Scientist: The surface this minibinder covers is mostly helical, with loops around its edges, and belongs to a tetracyclin repressor-like C-terminal domain-containing protein from Streptomycetaceae.

The target is MGYPFQSADRSRTLWDPALSVGQTYVALARKVGEQYGLPTGLTENERLGGSDVDLTVFQQFTQGVYDRYCSTNNFVLHGLLRGLLLTSIVILEKGGGSVARNHQWEGGLLDDLDAYVRAMWTD

The starting binder is MYEEMKNALKEIAKEYGVSDEQFEEALTVVFLQAILAFGNKLPDDFELDDDVTNEEIFNALAGDDPEEMAEDMAEMMRNMLEDYFEHHHH

Colleague: The binder meets that surface mainly with its second and fourth helices, plus some loop residues. All structures and outcomes here are computed, and none comes from an assay.

Scientist: Each mutant is built on the running best and compared with it, beginning with the starting binder. Should N40D be considered a gain-of-binding variant?

Colleague: No, it is predicted to lose binding. Binder N40, in helix 2, hydrogen-bonds to the backbone of target A119, and the mutant has no reliable placement. Aspartate cannot donate a hydrogen bond as the amide can, which may be the trouble.

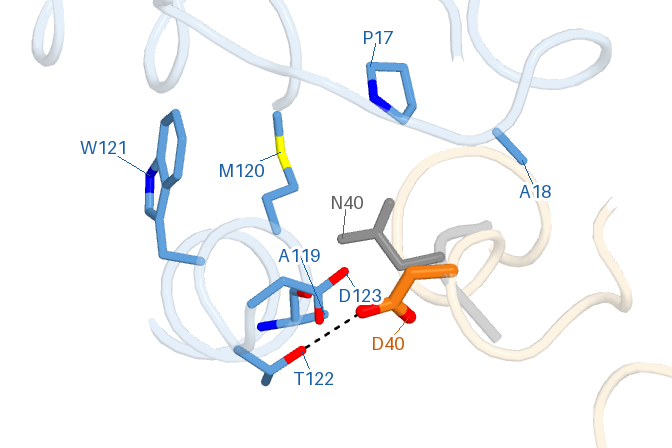
N40D is shown near target A119, M120 and T122, with the old side chain gray, the new one orange and target residues blue. Only one of the repeated predictions is pictured each time, with dashes for its possible hydrogen bonds; the text follows the consensus of the predictions, so the two can differ.

Scientist: Is the predicted effect of L36N on affinity positive, negative or null?

Colleague: Negative. Binder L36, in helix 2, rests against target Y25 and G83. With asparagine, the binding mode becomes uncertain. A polar amide probably suits this nonpolar spot poorly.

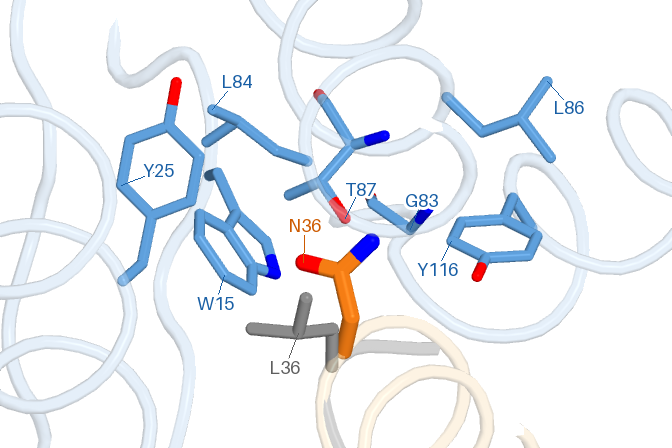
L36N, laid onto the earlier design's pose, is shown with target Y25, G83 and T87.

Scientist: Suppose F38W and D44F are both present. Does the binder become poorer?

Colleague: Yes, poorer in the prediction. Binder F38, in helix 2, touches target A119, and the loop residue D44 touches target M1. The mutant finds no convincing fit. Either larger ring might crowd its neighbours, but their effects cannot be separated.

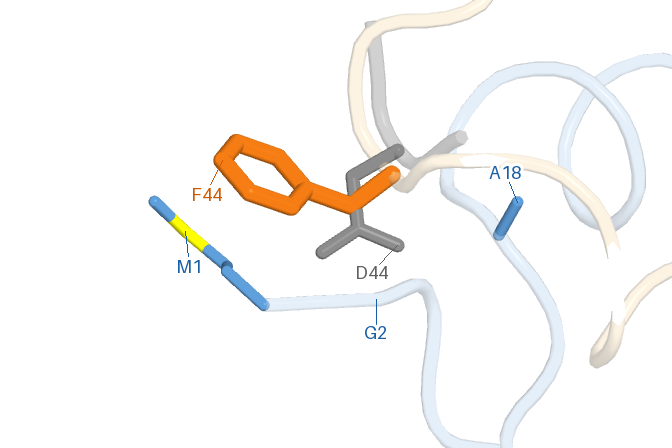
D44F is shown with target M1, G2 and A18.

Scientist: Would A26G count as an affinity-maturing change?

Colleague: No, it erodes predicted affinity. The methyl group of binder A26 lies against target F75, and without it the complex is poorly defined. Glycine removes that contact and may also loosen helix 2.

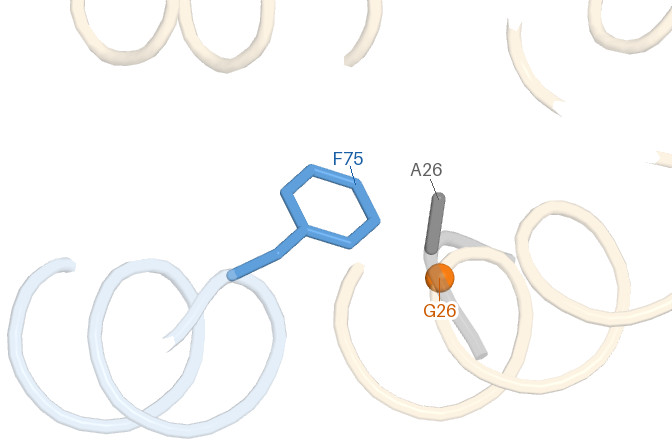
A26G is shown beside target F75.

Scientist: Do L32Y and A37Y together make a gain-of-binding variant?

Colleague: No, modelled binding falls. In helix 2, binder L32 only grazes target T24, L28 and L80, while A37 sits against target Y116. The mutant has no dependable pose. One or both rigid rings may be hard to accommodate.

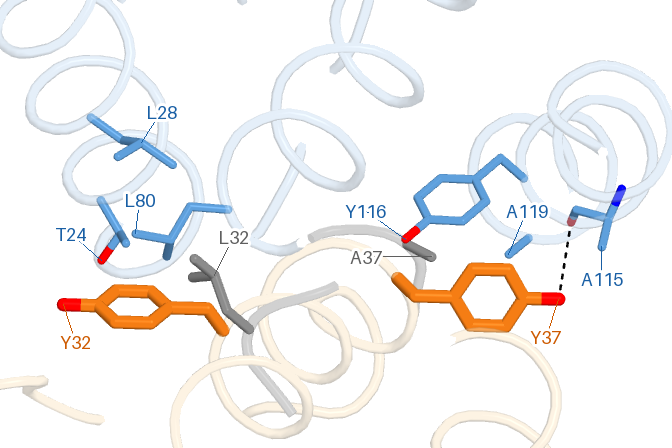
A37Y and L32Y are shown with target T24, L28, L80, Y116 and A119.

Scientist: What is the effect of M76R on affinity?

Colleague: Negative, as computed. Binder M76, in helix 4, leans on target Y116, and with arginine the docking is unresolved. That contact plausibly prefers an uncharged side chain.

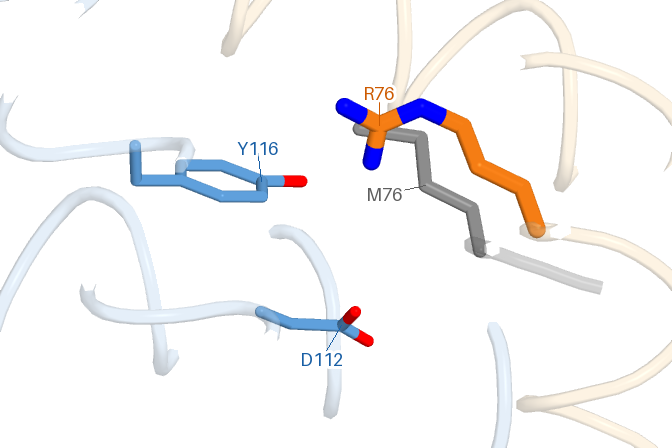
M76R is shown with target D112 and Y116.

Scientist: Suppose A37V is present. Is this a poorer binder?

Colleague: Yes, it is expected to be. Binder A37 touches target Y116, whereas the valine mutant has no trustworthy placement. Valine branches right beside the backbone, which could crowd the contact or strain the helix.

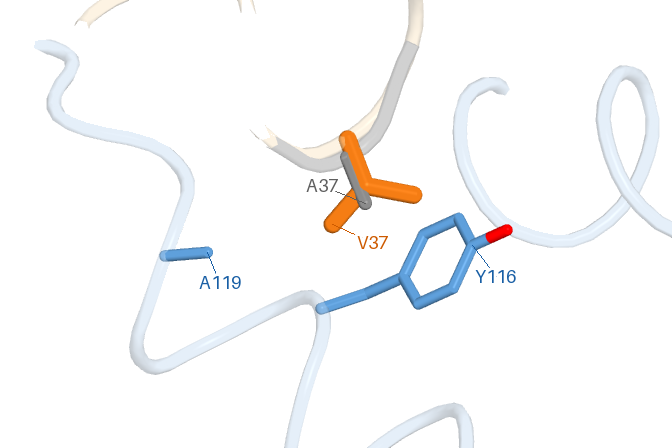
A37V is shown with target Y116 and A119.

Scientist: Would Q22E with H87F mature affinity?

Colleague: No, the pair erodes predicted affinity, and leaves the pose uncertain. Binder Q22, in helix 2, only brushes target F75, and H87, in helix 4, has no lasting target contact. Such sparse contacts don't explain the loss.

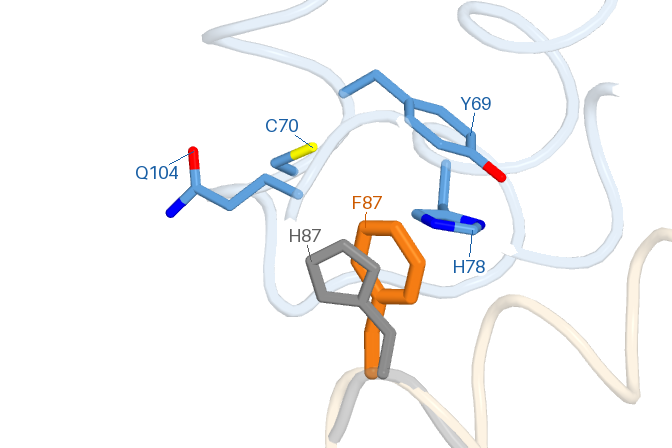
H87F is shown with target Y69, C70, H78 and Q104.

Scientist: Is Q33N with L36F a gain-of-binding variant?

Colleague: Yes, it gains predicted binding, and both replacements enter the running best. Binder Q33, in helix 2, hydrogen-bonds to the backbone of target G79 and, through its own backbone, to target Y116. N33 keeps these and adds side-chain bonds to Y116 and the G83 backbone. Binder F36 retains leucine's contacts with target Y25 and G83 and also reaches T24 and L28. Elsewhere, binder V29 meets target L80, and binder D44 gains contact with target G2 and a backbone bond to L19. The shorter amide and broader ring both seem to fit, though neither can take the credit alone.

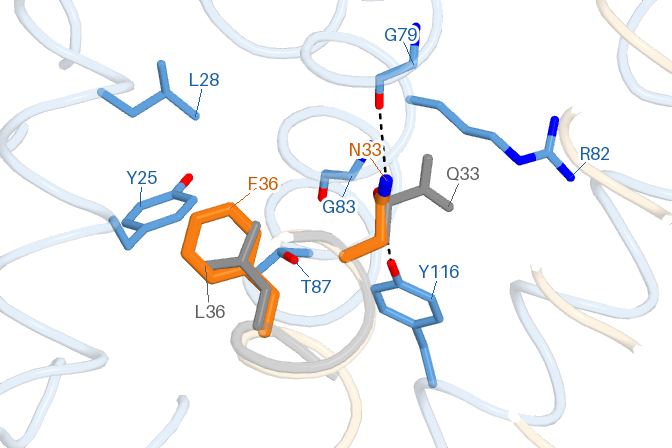
L36F and Q33N are shown with target Y25, L28, G79, G83 and Y116.

Scientist: Is the combined effect of N33L and I35W positive, negative or null?

Colleague: About null in the prediction, so neither is kept. Binder L33 gives up asparagine's side-chain hydrogen bonds and touches target R82. Nearby in helix 2, W35 extends isoleucine's contact with target V21 to S20 and T24. Binder V29 loses target L80, and binder L48 loses target S20 and V21. The gains and losses may cancel.

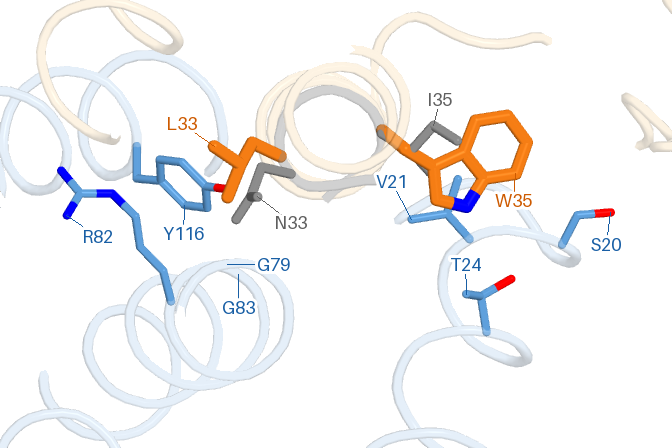
N33L and I35W are shown with target S20, V21, T24, G79, R82 and Y116.

Scientist: Suppose I35L is present by itself. Does the binder get poorer?

Colleague: No, it is predicted to get better, and L35 joins the running best. Binder I35 rests on target V21, whereas leucine only skims it, and binder L48 loses V21 too. The contacts don't explain the gain. Leucine's greater preference for helices might contribute.

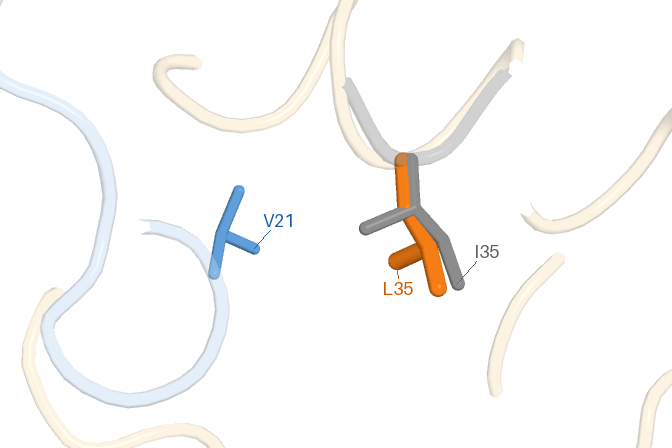
I35L is shown beside target V21.

Scientist: Would F36L with E47Y be affinity-maturing?

Colleague: No, predicted affinity drops sharply. Binder F36 spans target T24, Y25, L28, G83 and T87, while the loop residue E47 has no persistent contact. The mutant cannot be placed with confidence. Losing the ring is the likelier cause, but E47Y is not ruled out.

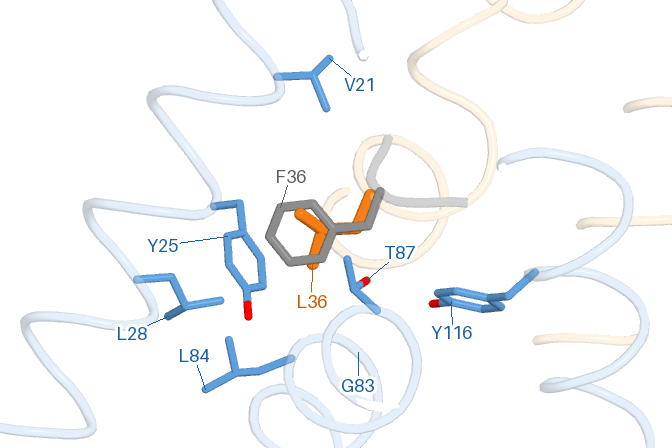
F36L is shown with target Y25, L28, G83 and T87.

Scientist: Should A37K be considered a gain-of-binding variant?

Colleague: Yes, it gains modelled binding and is carried forward. Where alanine touches only target Y116, binder K37 lies along A115, Y116 and A119. Binder N40 picks up target T122, and binder L35 settles against target V21. Binder N33 loses its hydrogen bonds to target G83 and Y116, though it still touches G83. No salt bridge appears, so lysine probably helps through its slender, flexible carbon chain. That would fit the losses with branched valine and, less directly, rigid tyrosine, both on the starting binder.

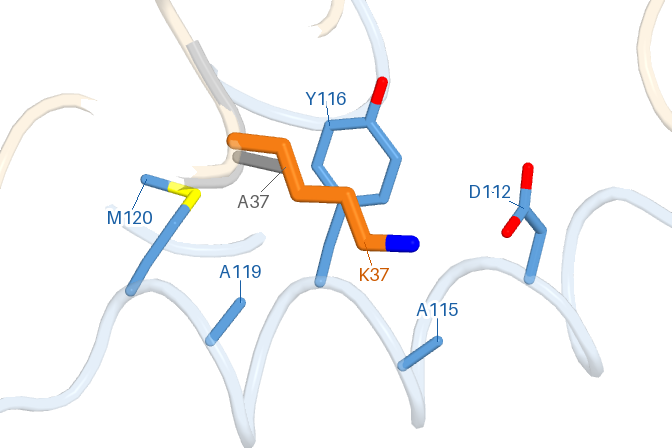
A37K is shown with target D112, A115, Y116 and A119.

Scientist: And the effect of L81K on affinity?

Colleague: Strongly negative in the prediction. Binder L81, in helix 4, sits against target F75, and lysine leaves no credible binding mode. It likely forces a charge into a hydrophobic contact.

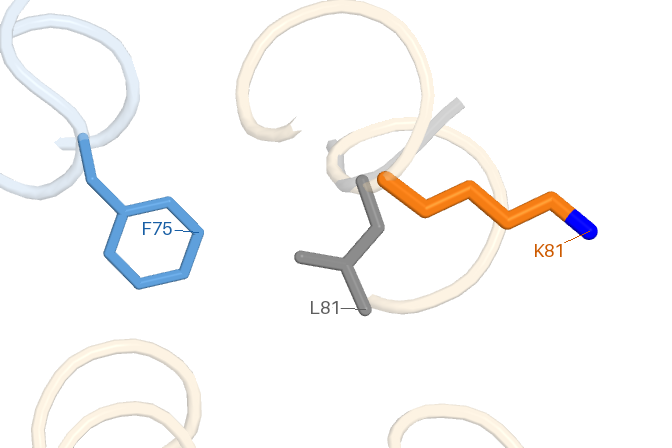
L81K, laid onto the earlier design's pose, is shown beside target F75.

Scientist: Suppose E11A and Y84F are both present. Is the binder poorer?

Colleague: No, it is expected to be better, and both enter the running best. Binder position 11, in helix 1, makes no regular target contact before or after. In helix 4, Y84 hydrogen-bonds to the backbone of target N73 and touches F75 and H78. F84 gives up that bond but nestles against N73, N74, F75 and H78, while binder L35 slips off target V21. The ring may seat better without its hydroxyl, although alanine could also help by steadying helix 1.

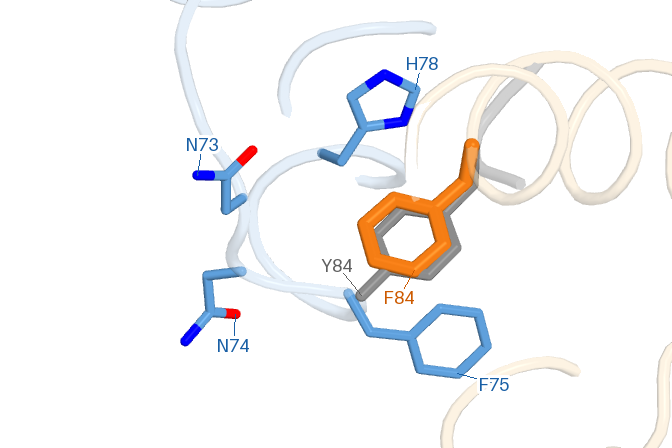
Y84F is shown with target N73, N74, F75 and H78.

Scientist: Would V29A be an affinity-maturing change?

Colleague: No, it erodes computed affinity. Binder V29, in helix 2, covers target G79 and L80, and alanine keeps only G79. Binder Q22 and L32 gain contact with target F75 and L28, respectively, and binder N33 regains its bond to the target G83 backbone. These apparently don't make up for the lost hydrophobic bulk.

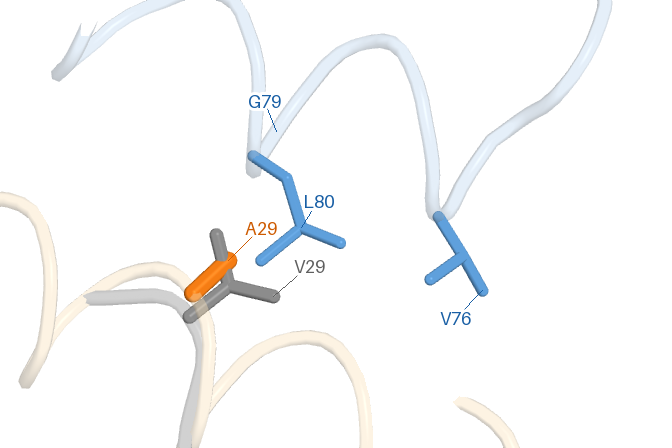
V29A is shown with target V76, G79 and L80.

Scientist: Is N79Y a gain-of-binding variant?

Colleague: No, predicted binding is about neutral, so it isn't kept. Binder N79, in helix 4, lightly touches target R82 and D112, while tyrosine lies against G108, D111 and D112. Binder D83 trades a hydrogen bond to the target G108 backbone for one to target Y69. A ring may gain little from covering such an acidic patch.

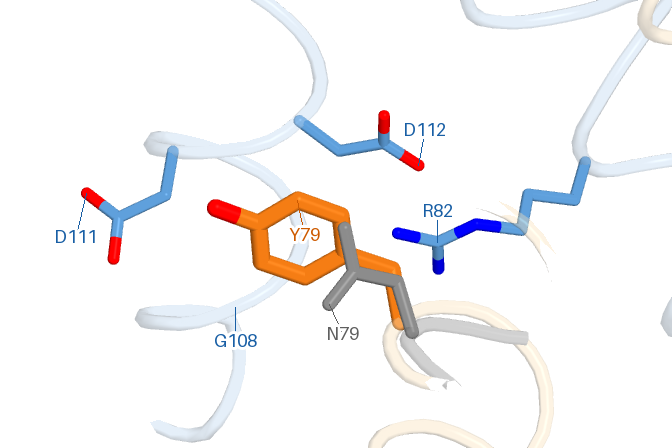
N79Y is shown with target R82, G108, D111 and D112.

Scientist: Which design is best overall?

Colleague: The one carrying E11A, Q33N, I35L, L36F, A37K and Y84F. It is predicted to bind far better than the start, with a confidently modelled interface.

Its sequence is MYEEMKNALKAIAKEYGVSDEQFEEALTVVFLNALFKFGNKLPDDFELDDDVTNEEIFNALAGDDPEEMAEDMAEMMRNMLEDFFEHHHH

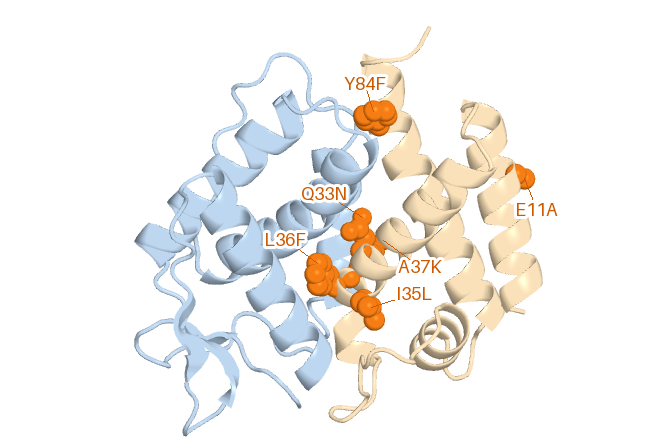
The whole final complex is shown with the target pale blue, the binder pale orange and side chains that differ from the start as orange spheres.

Scientist: So what does this target want from a binder?

Colleague: The predictions favor nonpolar cover for its helices. Binder A26, L81, F84 and F85 surround target F75, binder V29 covers target G79 and L80, and binder F36 spreads over target T24, Y25, L28 and T87. Binder position 37 suits a long, flexible chain along target A115, Y116 and A119, and position 35 favors leucine over isoleucine. The support for both F36 and F84 comes from paired replacements.

Polar groups complete the modelled interface. Binder N33 and N40 bond to the target backbone at G79 and A119, though the amide at 33 may be dispensable. Binder D44 holds the target's N-terminus, and binder D83 forms a salt bridge with target R82.

The predictions disfavor shrinking binder positions 26 or 29, a polar amide at 36, valine at 37, aspartate at 40, and positive charge at 76 or especially 81. Extra aromatic contact at 79 brings no predicted benefit.